The target is a NIPSNAP family protein from Microbacterium.

Target sequence: MITVHLRYEIDPEQLDAFTEYGREWIRLVTKLGGTHHGYFLPSEGDSDEAFALFTFPSLAEYEAYRSASMVDPECLAAFELARRTRCIRRYERRFLTPLFS

Starting nanobody, numbered sequentially along the chain: QVQLVESGGGLVQAGGSLRLSCAASGRTSSIEFMGWFRQAPGKEREFVAVVIWRGGTTDYAHSVKGRFTISRDNAKNTVYLQMNSLKPEDTAVYYCAVGDDPSFVDPNVYWGQGTQVTVSS

This is the structural model for those sequences.
């Protein structure tokens, strides 16, 4: 199993757009065979940092998900939302071994 | 490191056509998408078009749909933008971009130096 950790630097003025982006990706990752653990939005403290975590059974299945997302109309719409609003200033992607129990 | 060289810009009259090229060199094995943005004086850089490398899927800004066509040559790591029915509003510096995500999030995007397109009325 492999967990993808995303750390986002977001534009606080576009938090509503980022929230919509996150809701779409929770559904889209699940649609494309992953398990989404949620988006974690700014609450107290820094207003410009957010996180997401999701898991695939293997790196090969993660790569299949990435390929499928690049042609899926709903995934393309989510990419367009981020592009149009500039809600995401930058992000970092890391691959982790999950420890669930 | 990916390096991008745009070409094909110039001066054209309204209703005319231009074709832009962008050739990628360097570590091109990680290219997931290539695309075009533009920036007019005093305006923010705006999205124009993208091609997704792994399937050739394309997307366009609403303002250019039906007039502009993005295409690719995988063997040359080159993307083209065919611009037809040009309007004065299309006047801008056109930038090529490559990266690992079609949302064009910095710093995961490499930009070209830009090529000027001027459309006279």

Every structure and binding outcome here comes from computation, not from experiment.

In round 1, if the binder receives Asp101Val, it is predicted to bind less strongly. In CDR3, Asp101 rests against target Phe79 and hydrogen-bonds to target Tyr91. A valine side chain cannot make that bond, which may be why the variant has no reliable modelled position. The starting sequence remains the working design.

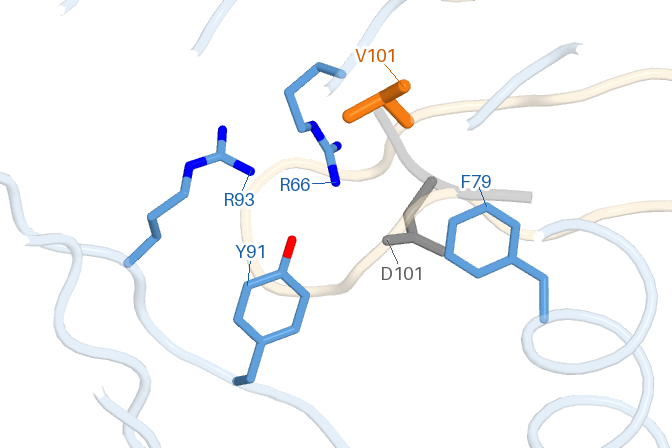
Asp101Val, with the old side chain gray, the new one orange, and target Arg66, Phe79, Tyr91 and Arg93 blue. Here and below, any dashes link polar atoms that lie close in one sampled model; the description keeps to bonds found in a majority of the models.

Under Ile52Thr, Pro102Leu and Ser103Leu in round 2, the modelled interface becomes weaker. Ile52 in CDR2 touches target Met70 and Leu76, Pro102 and Ser103 meet target Phe79, and the Pro102 backbone bonds to target Arg83. The variant cannot be placed confidently, so lost hydrophobic contact and a looser CDR3 are only possible causes. None is kept.

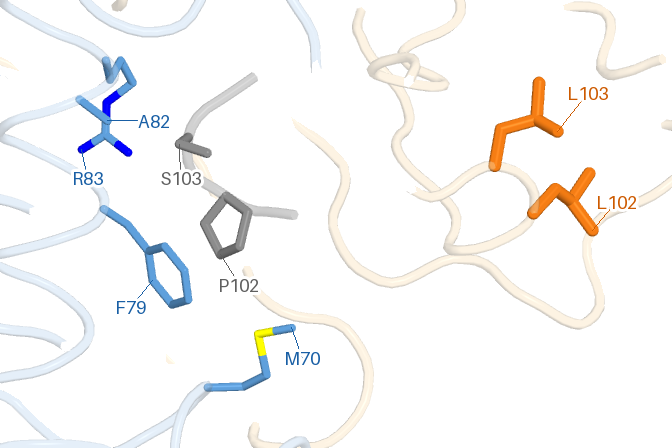
Ser103Leu and Pro102Leu laid onto the earlier pose, near target Met70, Phe79 and Arg83.

Should Pro107Glu be made, as in round 3, predicted recognition improves. This CDR3 position touches target Arg90 before and after. An acid plausibly suits that arginine-rich strand, despite the like charge of target Glu9 nearby. Binder Val105 also gains contact with target Arg89. Glu107 enters the working design.

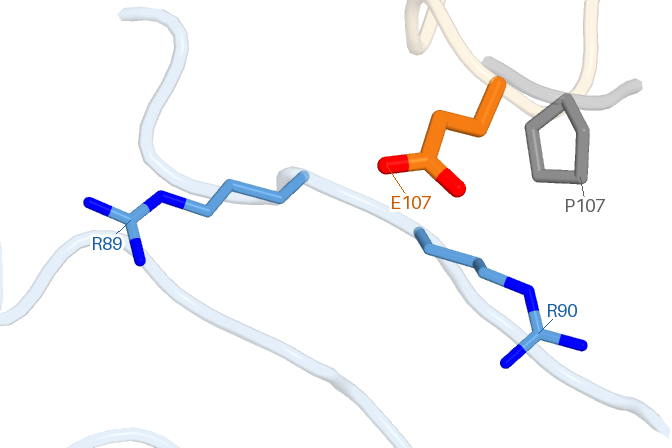
Pro107Glu beside target Arg89 and Arg90.

For Arg54Lys, Asp100Tyr and Pro102Val in round 4, binding is expected to fall sharply. Arg54 hydrogen-bonds to target Ser67, while Asp100 bonds to target Tyr91 and forms a salt bridge with target Arg93. Losing that charge or the rigid proline could explain the lack of a dependable pose. All three are dropped.

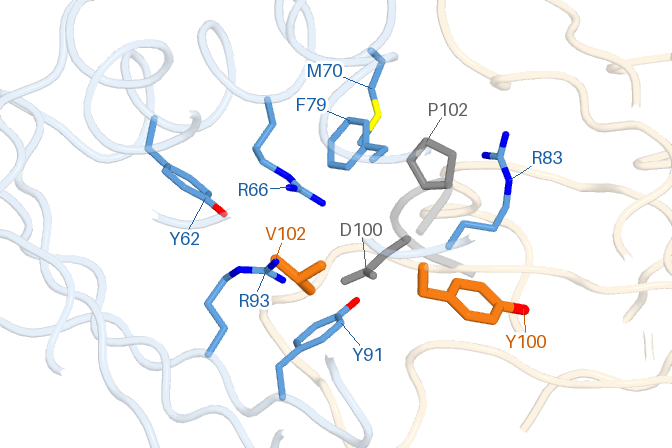
Pro102Val and Asp100Tyr laid onto the earlier pose, near target Arg66, Phe79, Tyr91 and Arg93.

Round 5 brings Arg54Asn, Phe104Trp and Asn108Asp, and the computed call is much weaker binding. In the working design, Phe104 lies against target Arg83 and Asn108 bonds to the backbone of target Tyr91. Added bulk or a lost hydrogen-bond donor might matter, but the variant's placement is too uncertain to tell. Nothing carries forward.

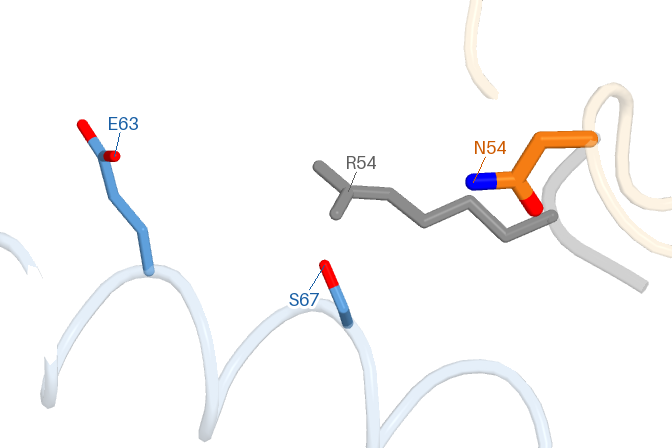
Arg54Asn beside target Glu63 and Ser67.

For Val105Gln and Glu107Leu in round 6, predicted binding is far lower. Val105 lies along target Ile88 through Tyr91. Glutamine is longer and polar, and leucine removes the acid beside target Arg90. Either could be responsible, as no trustworthy pose emerges, and both are discarded.

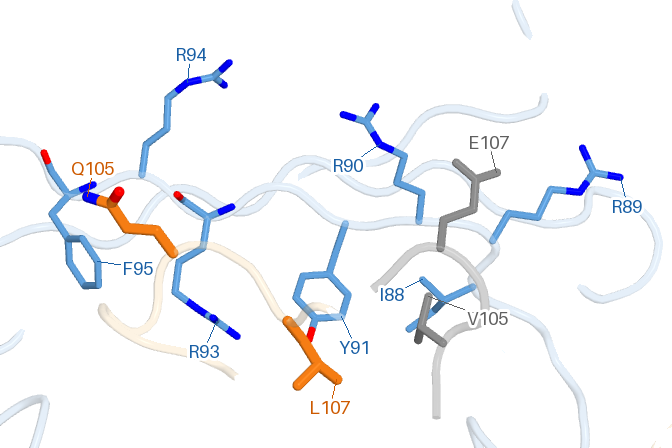
Val105Gln and Glu107Leu laid onto the earlier pose, near target Ile88, Arg89, Arg90 and Tyr91.

If the binder takes Ile52Phe and Thr57Met in round 7, it is expected to bind about as strongly. Phe52 keeps the contact with target Met70, and Met57 settles on target Val71, which threonine only grazes. This helical patch seems to tolerate larger hydrophobic groups. The working design stays as it is.

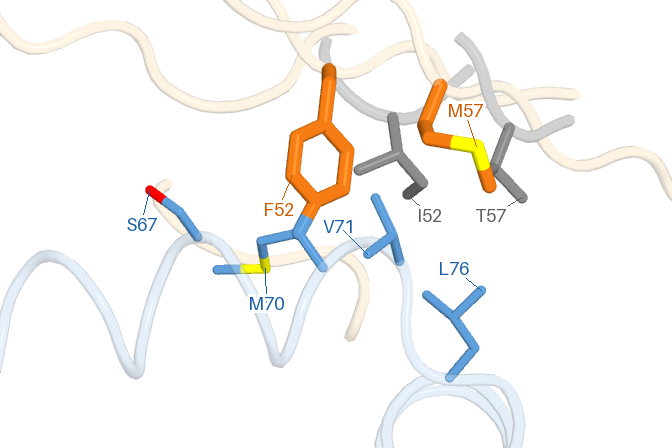
Thr57Met and Ile52Phe near target Met70, Val71 and Leu76.

Under Glu32Asn and Val105Ala in round 8, the modelled interface becomes much stronger. In CDR1, Asn32 reaches target Met70, where glutamate has no lasting contact. Ala105 keeps target Ile88 and Tyr91 but releases Arg89 and Arg90, and binder Asp101 now leans on target Tyr91. A smaller side chain may let CDR3 seat better, though neither replacement is tested alone. Both join the working design.

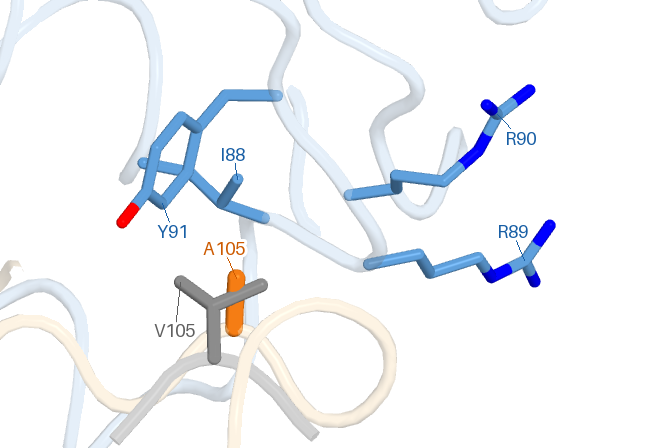
Val105Ala beside target Ile88, Arg89, Arg90 and Tyr91.

Should Ile52Tyr and Ser103Thr be made, as in round 9, predicted recognition deteriorates. Tyr52 adds target Leu76 to its Met70 contact, and Thr103 touches target Tyr21, Ala82 and Ile88. However, backbone hydrogen bonds from binder position 103 to target Arg83 and binder Asp106 to target Arg89 disappear, perhaps outweighing the added packing. Neither is kept.

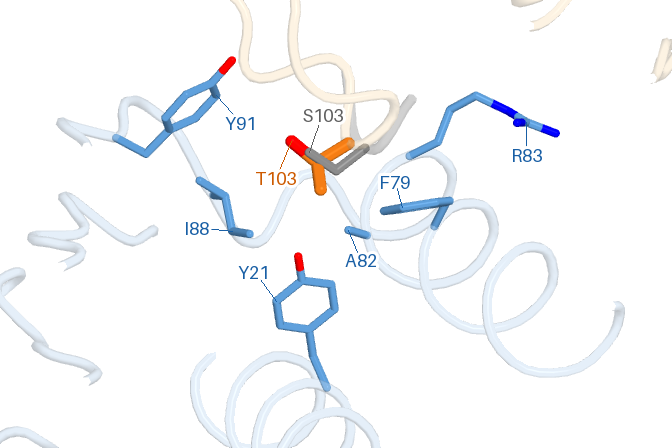
Ser103Thr among target Tyr21, Ala82, Arg83 and Ile88.

For Pro102Leu and Phe104Trp in round 10, binding is expected to fall steeply. Pro102 sits on target Met70 and Phe79, and Phe104 on target Arg83. The variant finds no convincing pose, suggesting that this stretch of CDR3 needs its rigidity or has little spare room. The pair is dropped.

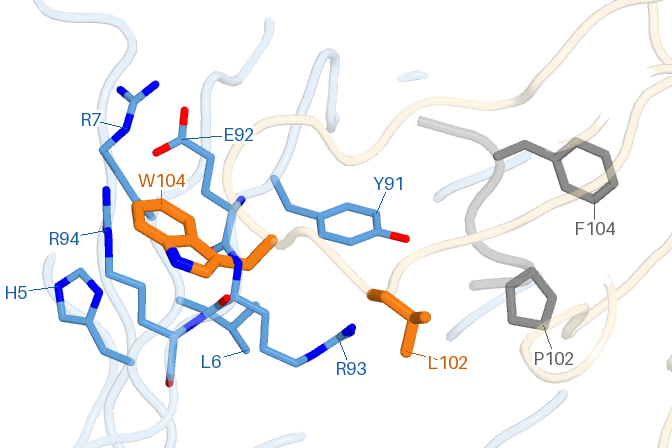
Phe104Trp and Pro102Leu laid onto the earlier pose, with target His5, Arg7, Tyr91 and Arg93.

Round 11 combines Ile52Tyr, Gly55Ser and Thr57Ile, and the computed call is weaker binding. Position 52 shifts from target Met70 to Leu76, Ser55 meets target Val71, and position 57 stays on target Leu76. The CDR3 backbone bonds to target Arg83 and Arg89 again vanish, a possible cause. The working design is unchanged.

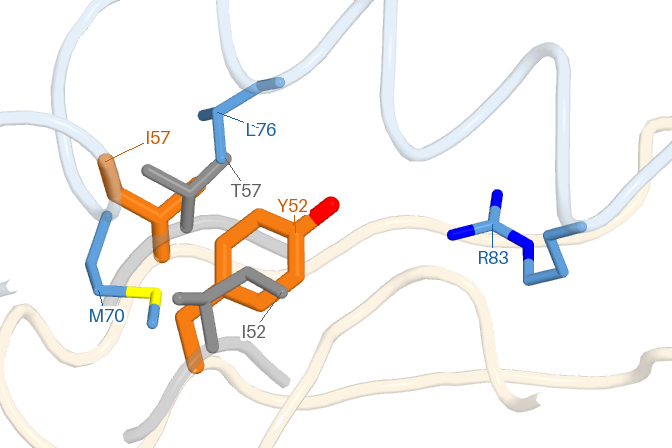
Ile52Tyr and Thr57Ile near target Met70, Leu76 and Arg83.

For Arg54Thr, Thr57Ile and Asp106Gly in round 12, predicted binding is lower. The short Thr54 loses arginine's contacts with target Ser67 and Met70, and the flexible Gly106 no longer bonds to the backbone of target Arg89. Ile57 adds target Val71, apparently too little to compensate. The set is discarded.

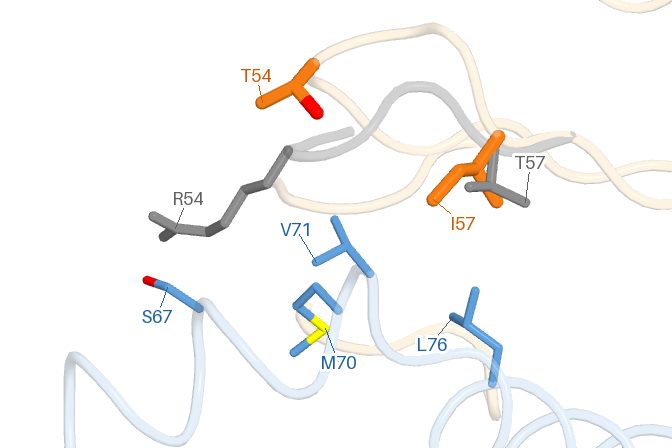
Thr57Ile and Arg54Thr near target Ser67, Met70, Val71 and Leu76.

If the binder receives Ile52Tyr, Thr57Ile and Val109Thr in round 13, it is predicted to bind more strongly. Tyr52 spans target Met70 and Val71, and position 57 moves from target Leu76 to Val71, plausibly covering that hydrophobic patch better. Binder Asp101 and Pro102 gain hydrogen bonds to target Tyr91 and Arg83, respectively. Position 109 has no stable contact either way, so the contrast with round 11 could reflect keeping Gly55 or an indirect effect of Thr109. All three enter the working design.

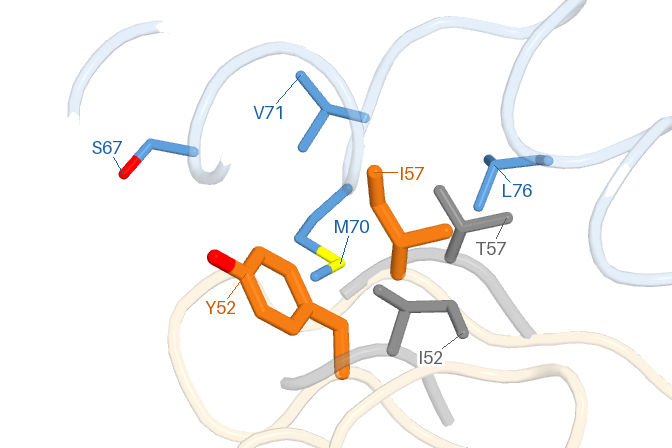
Ile52Tyr and Thr57Ile near target Ser67, Met70, Val71 and Leu76.

Under Gly55Ser in round 14, the modelled interface becomes weaker. Neither residue holds a target contact, but binder Tyr52 leaves target Met70 and Val71 for Leu76, and binder Ile57 loses target Val71. Glycine may allow a CDR2 backbone shape that positions its neighbours, and it stays.

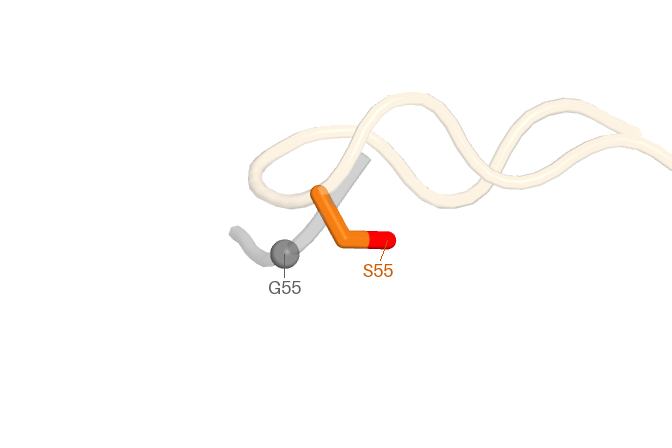
Gly55Ser, with no target residue close enough to draw.

Should Gly55Ser and Ser103Thr be made, as in round 15, predicted recognition worsens. Thr103 adds target Ala82 to its Phe79 contact, but Tyr52 loses target Val71 and Asp100 loses its bond to target Tyr91. Given round 14, Ser55 is the likelier cause. Neither is kept.

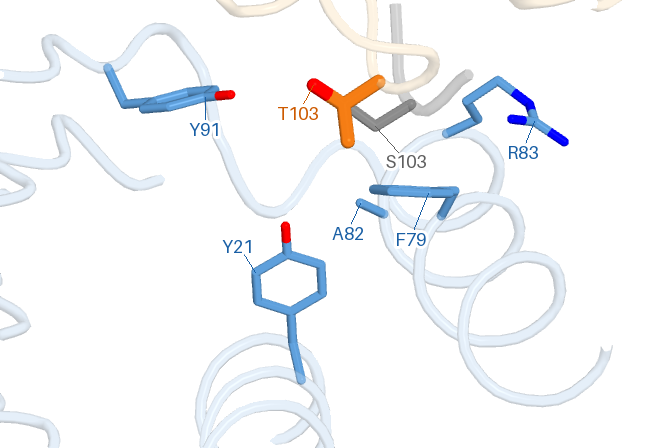
Ser103Thr near target Phe79, Ala82 and Arg83.

For Phe33Ala, Ser103Thr and Asn108Asp in round 16, binding is expected to hold. Ala33 in CDR1 gives up target Met70, and Asp108 gives up target Arg90 and Tyr91. New contacts, including binder Asn32 with target Met70 and binder Thr103 with target Ala82, may offset this. The working design stands.

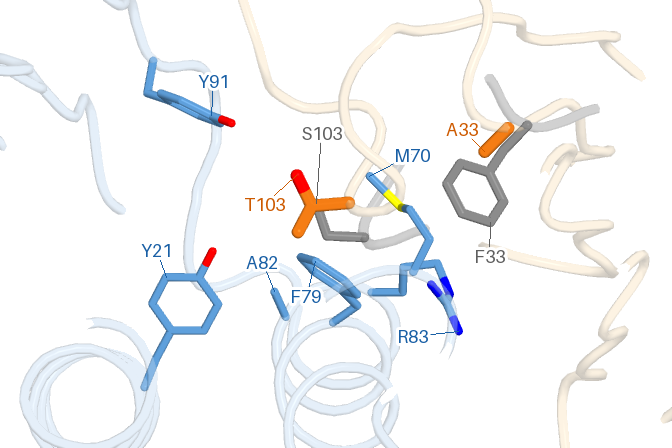
Ser103Thr and Phe33Ala near target Met70, Phe79 and Ala82.

For Ser103Thr and Asn108Asp in round 17, predicted binding is steady. Thr103 stays on target Phe79 and Asp108 again disengages, while binder Ala105 gains a possibly compensating backbone bond to target Tyr91. The similar result in round 16 suggests that binder Phe33 adds little in this setting. Neither replacement is adopted.

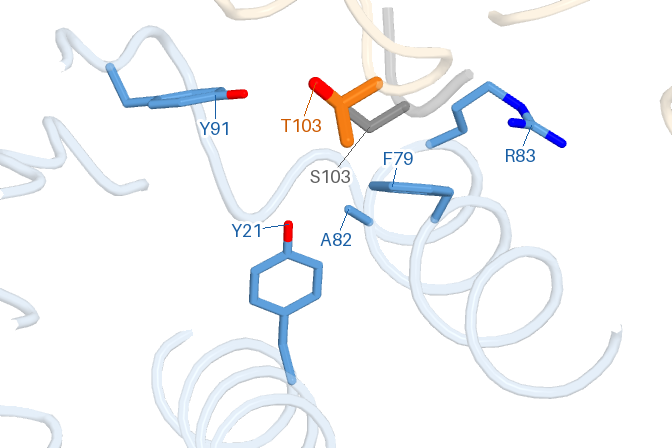
Ser103Thr near target Phe79, Ala82 and Tyr91.

Round 18 makes Ala105Trp, and the computed call is weaker binding. Alanine tucks against target Ile88 and Tyr91, whereas tryptophan lies on target Arg83 and Arg86. The indole is probably too large for the original site, and Ala105 remains.

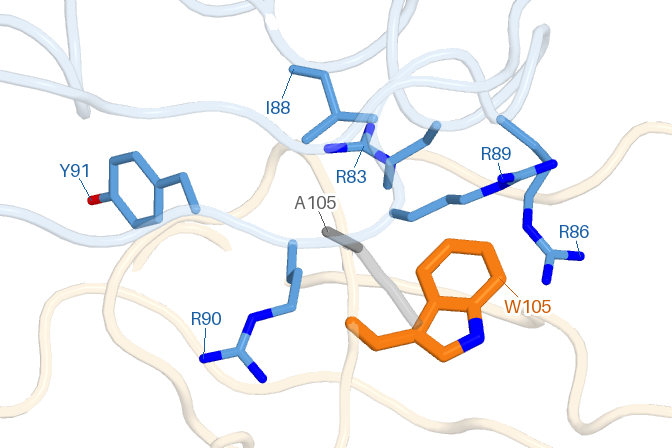
Ala105Trp among target Arg83, Arg86, Ile88 and Tyr91.

For Arg54Lys and Gly55Ser in round 19, predicted binding is lower. Neither position has a persistent target contact before or after, yet binder Tyr52 and Ile57 both leave target Val71. This resembles Gly55Ser alone, again suggesting a change in CDR2 shape. Both are dropped.

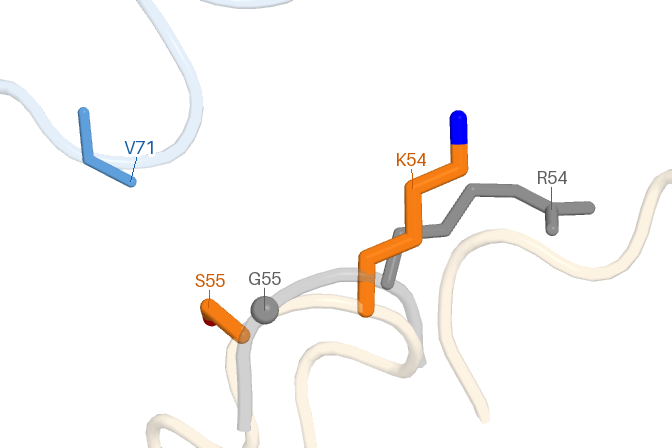
Gly55Ser and Arg54Lys near target Val71.

The best design overall comes from round 13 and is predicted to bind far better than the start. It carries Glu32Asn, Ile52Tyr, Thr57Ile, Val105Ala, Pro107Glu and Val109Thr.

Final sequence: QVQLVESGGGLVQAGGSLRLSCAASGRTSSINFMGWFRQAPGKEREFVAVVYWRGGITDYAHSVKGRFTISRDNAKNTVYLQMNSLKPEDTAVYYCAVGDDPSFADENTYWGQGTQVTVSS

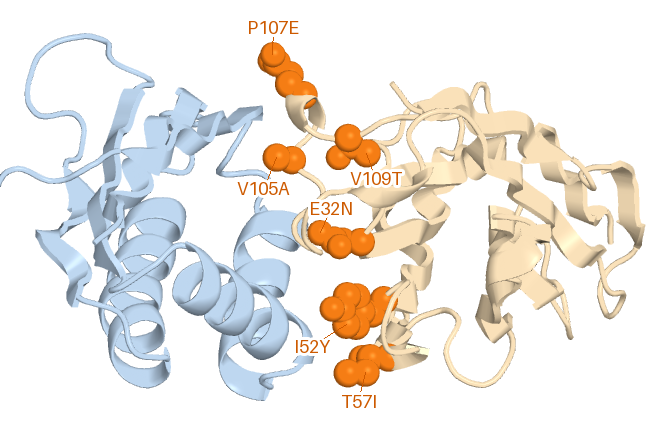
The final complex, with the target pale blue, the binder pale orange and side chains that differ from the start as orange spheres.

The predictions favor a binder that meets this target's arginines with acids. Binder Asp100 pairs with target Arg66 and Arg93, Asp59 with target Arg83, Glu44 and Asp106 with target Arg86, and Glu107 with target Arg90. Of these, only Glu107 is supported by a single replacement. CDR3 carries most of the modelled interface and does best with a hydrogen-bonding Asp101 at target Tyr91, a rigid Pro102 on target Phe79, and a small Ala105 against target Ile88 and Tyr91. In CDR2, the favored combination puts aromatic Tyr52 and hydrophobic Ile57 over the target's Met70 and Val71 patch, with glycine at 55.

The predictions disfavor serine at binder position 55, valine at 101 and tryptophan at 105. Replacing binder Arg54, Asp100, Pro102 or Phe104 also looks risky, although that evidence comes only from combined replacements.